# Redesigning a nanobody against a DUF35 domain-containing protein

Target, a DUF35 domain-containing protein from Actinomycetes: MQFRVDTDGMTFIVGGIRGVMDFETKVQVLDKSSGVPLFDVDVMAVLTGERPEQLTVRVVGQPSGIEIGTRVRFRDLSARTWEMGDRHGVSFKASRVEPWTAGRSSGDGKAA

Starting nanobody, numbered sequentially rather than by an antibody scheme: EVQLVESGGGLVQAGGSLRLSCVASGINFNLLFMAWYRQPPGNERDWVATIIVDILDYADSVKGRFTVSRDNAKNTLYLQMNSLEPEDTATYYCWDYLKKIWGQGTLVTVSS

The two are predicted to dock like this:
């Protein structure tokens, strides 16, 4: 099941950035529709007074203007639940990651 | 290999103070994404405090009494614990979010 993520009140801090590599061929994985390389962005998701959580968000294209420690926002952040046998989890994706700028964050990235 | 070693634990009377240290050793270490956790006897590990870049946050039970800090020149994370209560009795651990490693722990016992 896929759903949009409301990010209001959340702070995302980059902990790592890496290209997505095919496990067997070791070739970087491309987004099927655009042909652009995929990247995984590790972030700490922080809500005041709560234990921070580590998330990995898959994005399309090389992120720019961000490094470890940069506060960021995601455009079109969505989550998908998955199950594989007795394992389950949540995967995250976004169309873009960018440095957070002063102003209000929005839930699905329709406003800056 | 990177290691975290806590120290400064011991026996203290209620109302007292202790300062815990977590010394990081290893190549290319930084303390940007660190936390303190504690494990009371017979219980699960609980979040205490987080320092993520310049964001400091605390569990409600320790807010106002505990202060987390770092000294990058000494590769050391600190937890200053004031106004200690018997409920603070636990083994205290430091956690590195980026490297996903725990220290060995230091025992704090608060007597009434």
């Amino acid at each position: 099941m896929q759903f949009r993520v409301d990010t209001d009140g959340m702070t995302f801090i980059v902990g790592g950035i890496r290209g997505v590599m095919d496990f067997e061929t070791k070739v970087q994985v491309l987004d099927k529709s655009s042909g652009v390389p995929l990247f995984d962005v590790d972030v700490m998701a922080v809500l005041t007074g709560e234990r921070p959580e580590q998330l990995t968000v898959r994005v399309v294209g090389q992120p720019s203007g961000i490094e470890i420690g940069t506060r960021v926002r995601f455009r079109d952040l969505s989550a998908r639940t998955w199950e594989m046998g007795d394992r389950h989890g949540v995967s995250f994706k976004a169309s873009r990651v960018e440095p957070w700028t002063a102003g209000r964050s929005s839930g699905d990235g329709k406003a800056a | 290999e990177v290691q975290l070693v806590e120290s400064g634990g011991g026996l203290v009377q209620a109302g007292g103070s202790l300062r815990l240290s977590c010394v990081a050793s290893g190549i290319n270490f930084n303390l940007l994404f660190m936390a303190w956790y504690r494990q009371p006897p017979g219980n699960e590990r609980d979040w205490v405090a987080t320092i993520i870049v310049d964001i400091l946050d605390y569990a409600d039970s320790v807010k106002g009494r505990f202060t987390v800090s770092r000294d990058n020149a000494k590769n050391t994370l600190y937890l200053q614990m004031n106004s200690l209560e018997p409920e603070d009795t636990a083994t205290y651990y430091c956690w590195d979010y980026l490297k996903k490693i725990w220290g060995q722990g230091t025992l704090v016992t608060v007597s009434s």

All structures and shifts in binding described here were computed, not measured.

## 1. p.Leu98Met

The CDR3 change p.Leu98Met was predicted to strengthen binding over the starting design. Leu98 had packed against the target's Gly15; methionine kept that contact and also reached target Met44 and Gln54. Its longer, flexible side chain probably fitted better across these strand residues. Although binder Trp47 lost packing on target Glu50 and Pro52, and binder Asp57 lost a hydrogen bond to the target's Gly49 backbone, this mutant became the current lead.

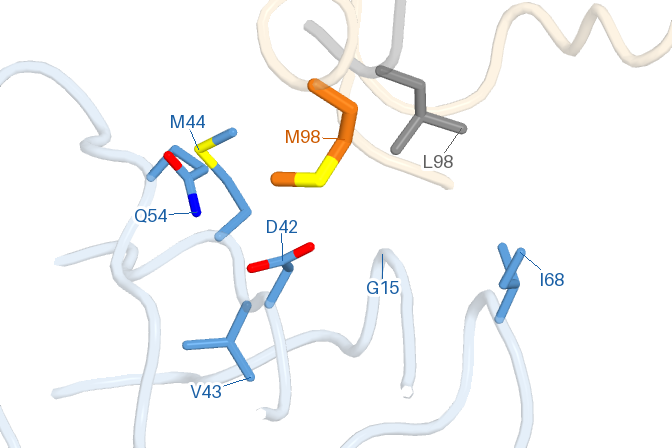
The p.Leu98Met change near target Gly15, Met44 and Gln54, with the old side chain gray, the new one orange and target residues blue. In every panel, a dashed line is a polar contact in that particular model; the text counts only contacts that most of the models share.

## 2. p.Thr50Ile, p.Ile52Leu and p.Tyr97Ser

Combining p.Thr50Ile and p.Ile52Leu in CDR2 with p.Tyr97Ser in CDR3 gave a mutant that greatly underperformed the current lead in silico. Ile50 added target Val46 to threonine's contact with Pro52, but Leu52 and Ser97 both lost their hold on that proline, and the pose shifted. Removing an aromatic ring and reshaping the nearby hydrophobic surface may have spoiled the fit. None of the changes was kept.

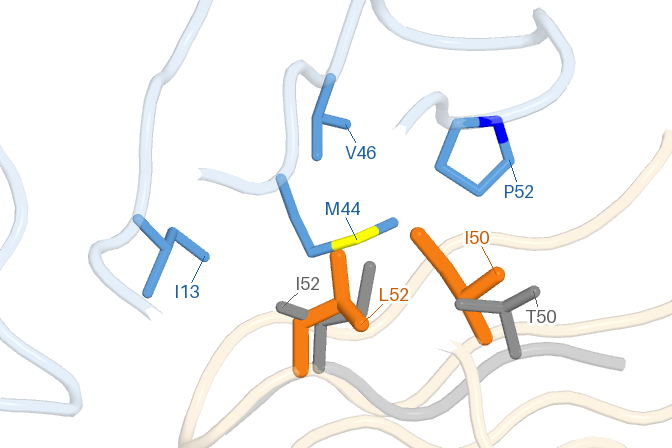
The p.Ile52Leu and p.Thr50Ile changes beside target Ile13, Met44, Val46 and Pro52.

## 3. p.Ile55Val, p.Tyr97Glu and p.Lys100Arg

Together, p.Ile55Val, p.Tyr97Glu and p.Lys100Arg were expected to reduce affinity, and the current lead stood. In CDR2, position 55 traded target Thr11 and Val46 for Ile13. In CDR3, Glu97 retained target Met44 but lost Pro52, while Arg100 only grazed target Gln54, as lysine had. A carboxylate against nonpolar methionine was a plausible liability, though it was not tested alone.

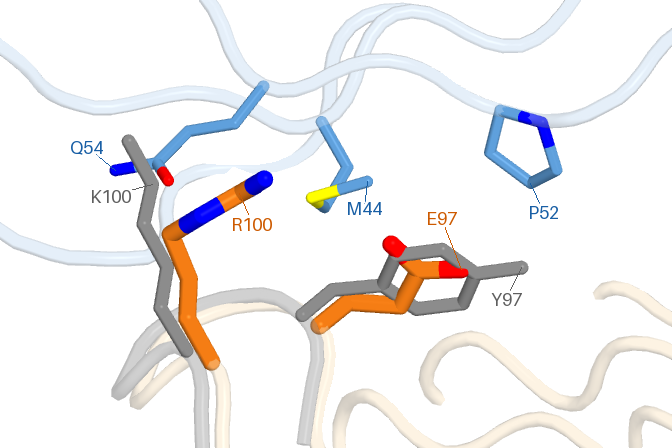
The p.Tyr97Glu and p.Lys100Arg changes with target Met44, Pro52 and Gln54.

## 4. p.Ile52Ala and p.Tyr97Trp

The mutant carrying p.Ile52Ala and p.Tyr97Trp underperformed in silico and was set aside. Ile52 had packed on the target's Ile13, Met44 and Pro52, whereas alanine merely brushed Ile13 and Met44. Trp97 preserved tyrosine's contacts with target Met44 and Pro52, but binder Met98 slipped off Met44. New packing by framework Trp47 on target Gly49, Glu50 and Pro52 apparently could not compensate for thinner coverage of the hydrophobic patch.

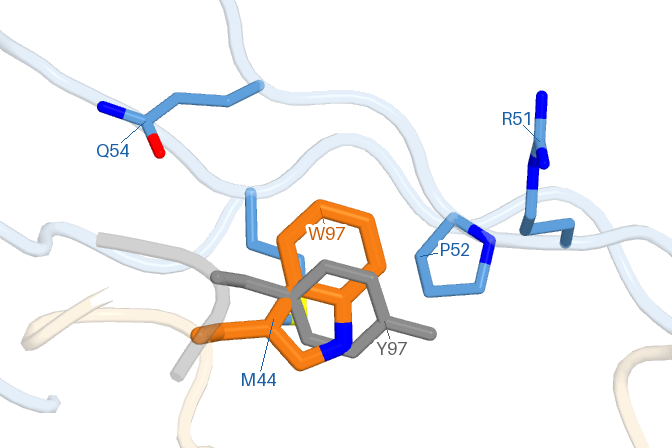
The p.Tyr97Trp change near target Met44, Arg51, Pro52 and Gln54.

## 5. p.Ile52Leu and p.Val53Ser

For the CDR2 pair p.Ile52Leu and p.Val53Ser, binding was predicted to weaken sharply, so the current lead was retained. Leu52 held target Met44 and Pro52 but lost Ile13; Ser53, like valine, only skimmed target Ile13 and Gly69. Binder Tyr97 gained a backbone hydrogen bond to target Gln54, while binder Met98 stopped packing there. Both Leu52 mutants had lost part of isoleucine's footprint, suggesting that the position of the branch mattered as well as hydrophobicity.

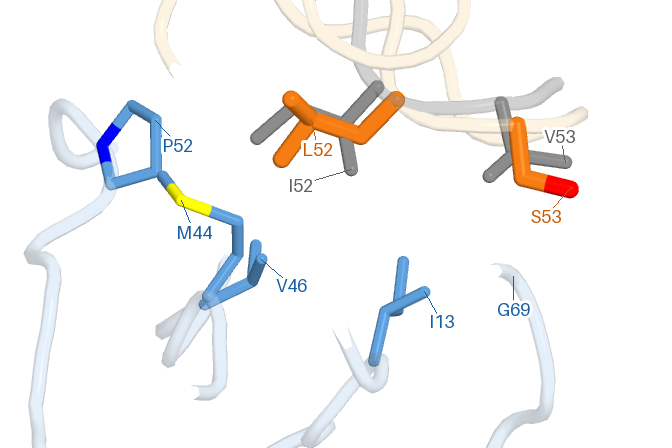
The p.Ile52Leu and p.Val53Ser changes among target Ile13, Met44, Pro52 and Gly69.

## 6. p.Phe33Glu

On its own, the CDR1 change p.Phe33Glu was expected to reduce affinity severely. Phe33 had lain against the target's Ile13, Gly15, Met44 and Ile68, and with glutamate no reliable binding pose emerged. Glycine's lack of a side chain lets a flat ring approach a strand closely, while nonpolar neighbours offer a charge little in return for shedding water. That contrast probably explained the loss, and phenylalanine stayed.

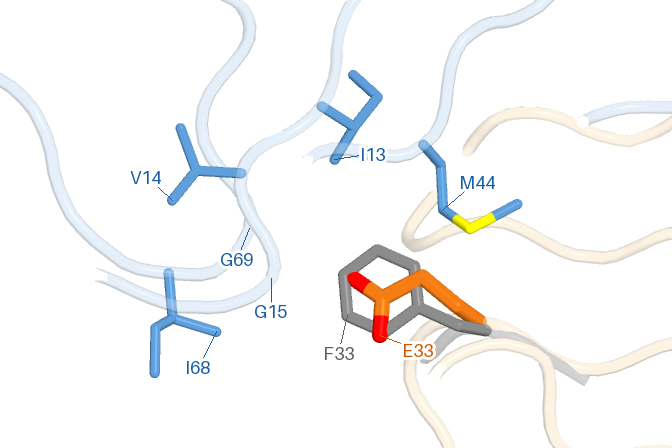
The p.Phe33Glu change at the patch formed by target Ile13, Gly15, Met44 and Ile68.

## 7. p.Asn30Trp and p.Phe33Pro

With p.Asn30Trp and p.Phe33Pro in CDR1, the mutant underperformed by a wide margin in silico and was dropped. Asn30 had made only glancing contact with target Ile68, whereas Phe33 had packed extensively. The mutant could not be placed on the target with confidence. Proline removed the aromatic ring and restricted the backbone, making it the likelier culprit, although bulky tryptophan could have contributed.

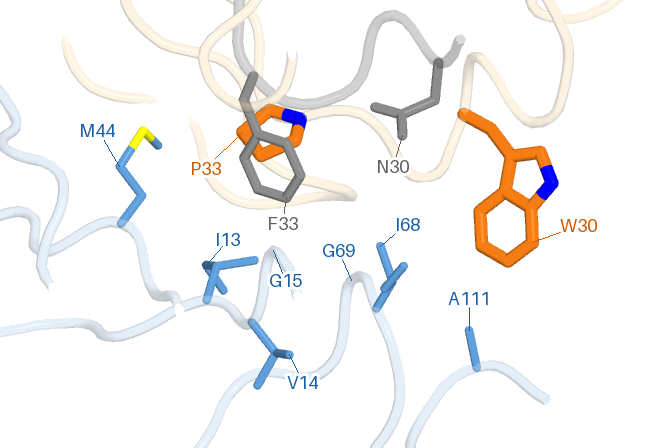
The p.Phe33Pro and p.Asn30Trp changes with target Ile13, Gly15, Met44 and Ile68.

## 8. p.Lys100Asn

The single CDR3 change p.Lys100Asn was predicted to weaken binding and was not adopted. Lysine had just reached the target's Gln54, but the shorter, neutral asparagine had no lasting contact. Binder Ile52 also lost target Pro52, although binder Asp57 regained its hydrogen bond to the target's Gly49 backbone. Length or positive charge at position 100 seemed to matter more than the light contact implied.

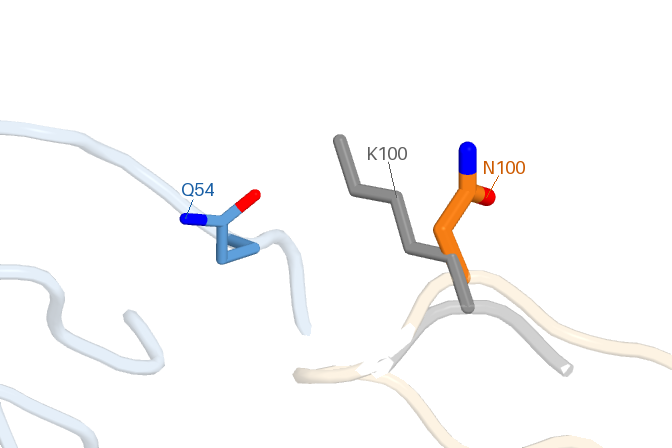
The p.Lys100Asn change near target Gln54.

## 9. p.Ile55Asp

Introducing p.Ile55Asp into CDR2 left predicted affinity essentially unchanged, and the current lead kept its place. Isoleucine had packed on target Thr11 and Val46, whereas aspartate made no persistent contact. Elsewhere, binder Met98 gained target Val43 and binder Ile52 lost target Ile13. Position 55 probably lay at the rim of the interface, where packing added little and a charge could remain in water.

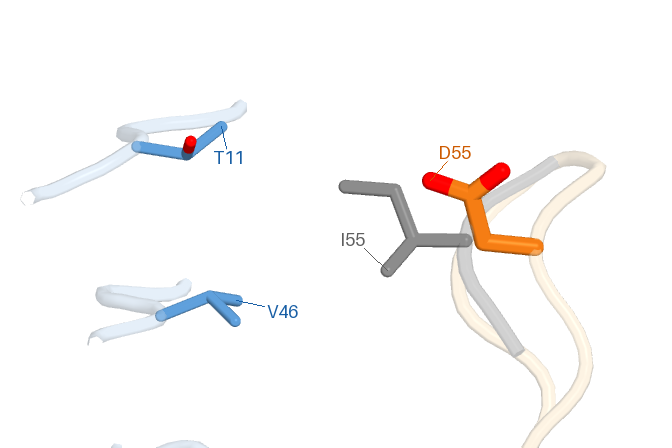
The p.Ile55Asp change with target Thr11 and Val46.

## 10. p.Leu31Val and p.Asp57Tyr

Pairing p.Leu31Val in CDR1 with p.Asp57Tyr in CDR2 was expected to enhance affinity, and this mutant became the current lead. Neither residue at position 31 steadily touched the target. Asp57 had hovered at target Glu50, a like charge, whereas tyrosine packed on target Val46 and Pro52. Binder Tyr97 meanwhile moved from target Pro52 to Gln54. Aromatic rings often stack well on proline, so Tyr57 was the more plausible source of the gain, though the changes were not separated.

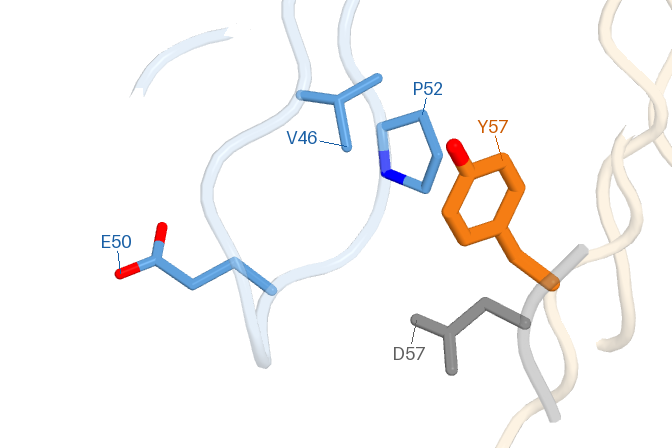
The p.Asp57Tyr change beside target Val46, Glu50 and Pro52.

## 11. p.Val31Thr and p.Tyr57Thr

The changes p.Val31Thr and p.Tyr57Thr were together predicted to weaken binding substantially, and both were discarded. Position 31 still had no stable contact. Thr57 only brushed the target's Val46, Glu50 and Pro52, and binder Tyr97 lost its packing on target Gln54. Threonine was presumably too small to cover the surface that tyrosine had buried.

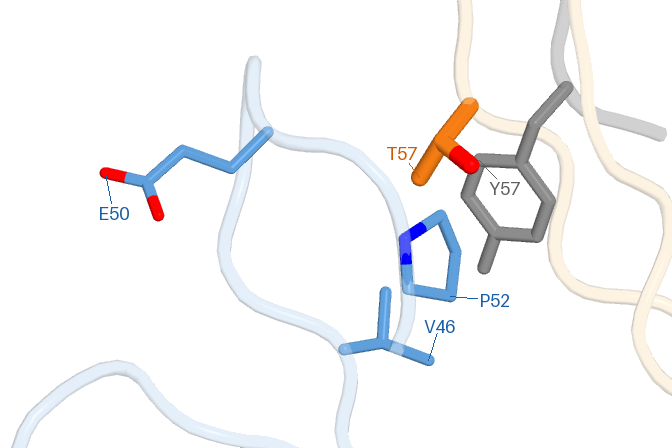
The p.Tyr57Thr change facing target Val46, Glu50 and Pro52.

## 12. p.Lys100Arg

Tested alone, p.Lys100Arg performed about as well as the current lead in silico and was not carried forward. In this lead, Lys100 donated a hydrogen bond to the target's Gln54, and arginine did the same. Taken with the asparagine result, this suggested that either long, positively charged donor suited the position.

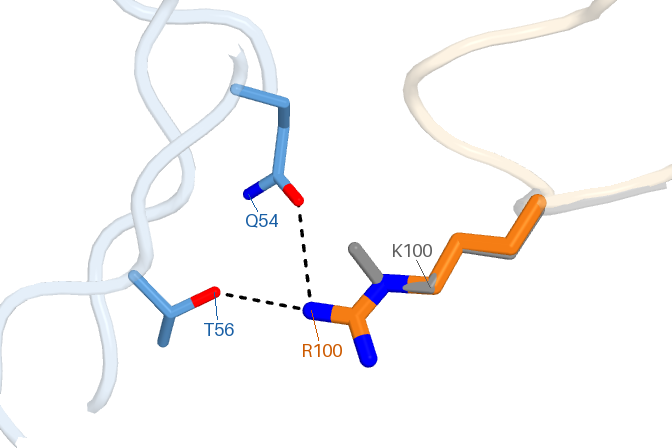
The p.Lys100Arg change near target Gln54 and Thr56.

## 13. p.Phe33Tyr and p.Tyr57Asp

A mutant with p.Phe33Tyr and p.Tyr57Asp was expected to reduce affinity markedly and did not replace the current lead. Tyr33 kept the ring's packing on target Gly15, Met44 and Ile68 and added hydrogen bonds to the backbone of target Val14 and Gly69. Asp57, however, gave up target Val46 and Pro52 for faint contact with Gly49 and Glu50. That lost packing probably outweighed any benefit from the new bonds, but burying the Tyr33 hydroxyl may have carried its own cost.

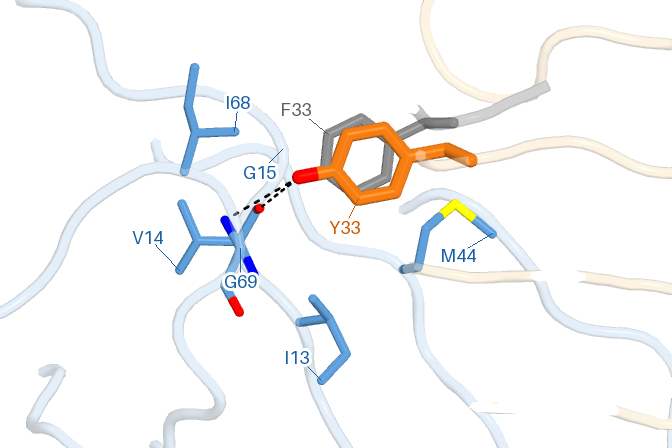
The p.Phe33Tyr change surrounded by target Val14, Gly15, Met44, Ile68 and Gly69.

## 14. p.Phe33Gln

The p.Phe33Gln mutant underperformed heavily in silico, so phenylalanine was retained. Glutamine still packed on target Met44 but lost Gly15 and Ile68, and new packing of binder Trp47 on target Pro52 did not make up for it. Since this neutral residue fared poorly, as glutamate had, charge alone seemed an insufficient explanation. The site appeared to need a broad, nonpolar ring.

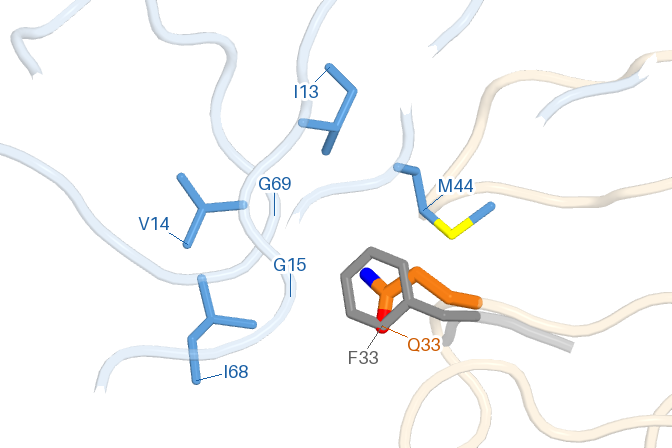
The p.Phe33Gln change with target Gly15, Met44 and Ile68.

## 15. p.Asn28Gly, p.Phe29Ala and p.Ile55Asp

Combining p.Asn28Gly and p.Phe29Ala in CDR1 with p.Ile55Asp in CDR2 produced a mutant that outperformed the current lead in silico and replaced it. None of these positions held a steady target contact before or after, and the only addition was framework Trp47 packing on target Pro52. The contacts therefore explained little. Asp55 had been neutral in an earlier background, so an indirect effect of the smaller CDR1 residues was possible but unproven.

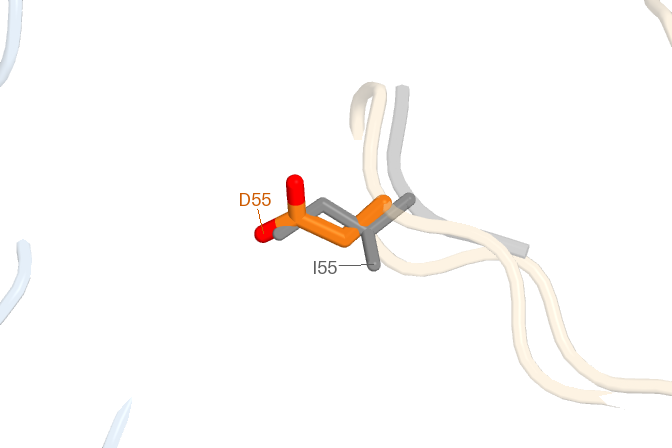
The p.Ile55Asp change, with no target residue close enough to be drawn.

## 16. p.Ile52Ala, p.Tyr57Lys and p.Tyr97Arg

Jointly, p.Ile52Ala, p.Tyr57Lys and p.Tyr97Arg were predicted to weaken binding drastically, and none was kept. The original side chains had between them covered the target's Ile13, Met44, Val46, Pro52 and Gln54, and without them no credible pose was found. Shrinking one hydrophobic residue and replacing both rings with charges probably stripped away too much packing, though the individual costs could not be separated.

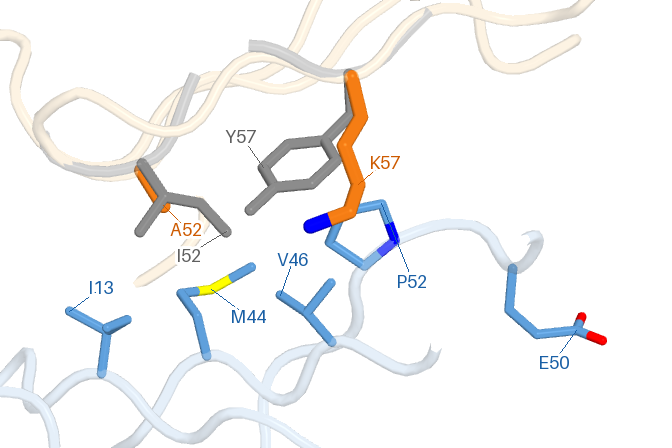
The p.Ile52Ala and p.Tyr57Lys changes, laid onto the earlier design's pose, near target Ile13, Met44, Val46 and Pro52.

## 17. p.Val53Thr

The CDR2 change p.Val53Thr made little difference to expected affinity, and the current lead remained. Valine and threonine have similar shapes, and each only grazed the target's Gly69. The position seemed exposed enough to accept a hydroxyl in place of a methyl group.

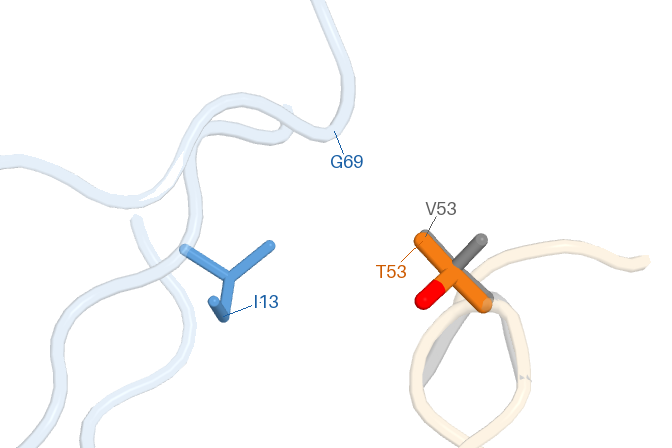
The p.Val53Thr change near target Ile13 and Gly69.

## 18. p.Phe33Tyr and p.Thr50Tyr

With p.Phe33Tyr and p.Thr50Tyr together, binding was predicted to weaken greatly, and the mutant was rejected. Phe33 had packed on target Val14, Gly15, Met44 and Ile68, and Thr50 in CDR2 on target Pro52; the mutant's placement was too uncertain to assign contacts. Because Tyr33 had found a pose earlier, crowding by the much larger Tyr50 was a reasonable suspicion, though neither change was tested alone.

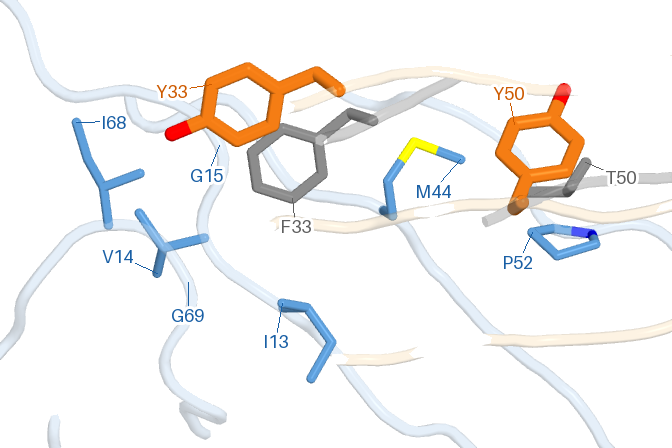
The p.Phe33Tyr and p.Thr50Tyr changes with target Val14, Gly15, Met44, Pro52 and Ile68.

## The best design and what the target favored

The best design was mutant 15, which carried p.Asn28Gly, p.Phe29Ala, p.Leu31Val, p.Ile55Asp, p.Asp57Tyr and p.Leu98Met. It far outperformed the starting nanobody in silico, and its interface was modelled with confidence.

Final sequence: EVQLVESGGGLVQAGGSLRLSCVASGIGANVLFMAWYRQPPGNERDWVATIIVDDLYYADSVKGRFTVSRDNAKNTLYLQMNSLEPEDTATYYCWDYMKKIWGQGTLVTVSS

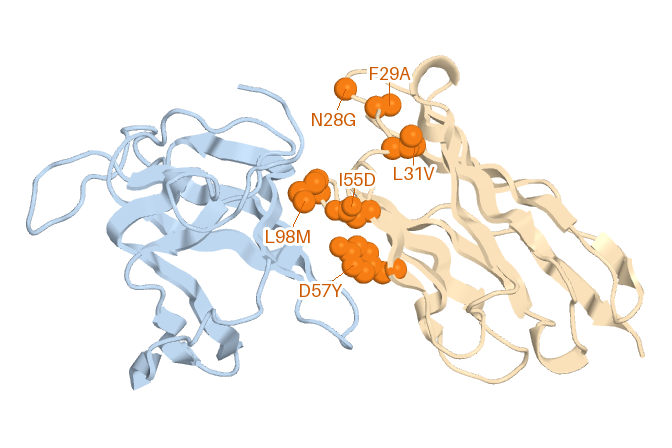
The whole final complex, with the target pale blue, the binder pale orange and side chains that differ from the start as orange spheres.

The predictions favored close, nonpolar coverage of the target's Met44 and the surface around it. The clearest case was binder Phe33, whose ring lay on target Val14, Gly15, Met44 and Ile68. Flexible methionine was preferred to leucine at binder position 98, reaching target Gly15, Met44 and Gln54, and a long, basic residue at 100 supplied a hydrogen bond to that glutamine.

Evidence from combined changes also favored binder Ile52 across target Ile13, Met44 and Pro52, Tyr57 on target Val46 and Pro52, and Tyr97 on target Met44 and Gln54. Binder Trp47 and the compact Thr50 completed the packing around the target's proline, while peripheral positions 53 and 55 tolerated threonine and aspartate, respectively.

The predictions argued against glutamate or glutamine at binder position 33 and asparagine at 100. Less directly, they discouraged proline or tyrosine at 33, larger residues at 50, shrinking or rebranching Ile52, and replacing the rings at 57 or 97 with small or charged side chains.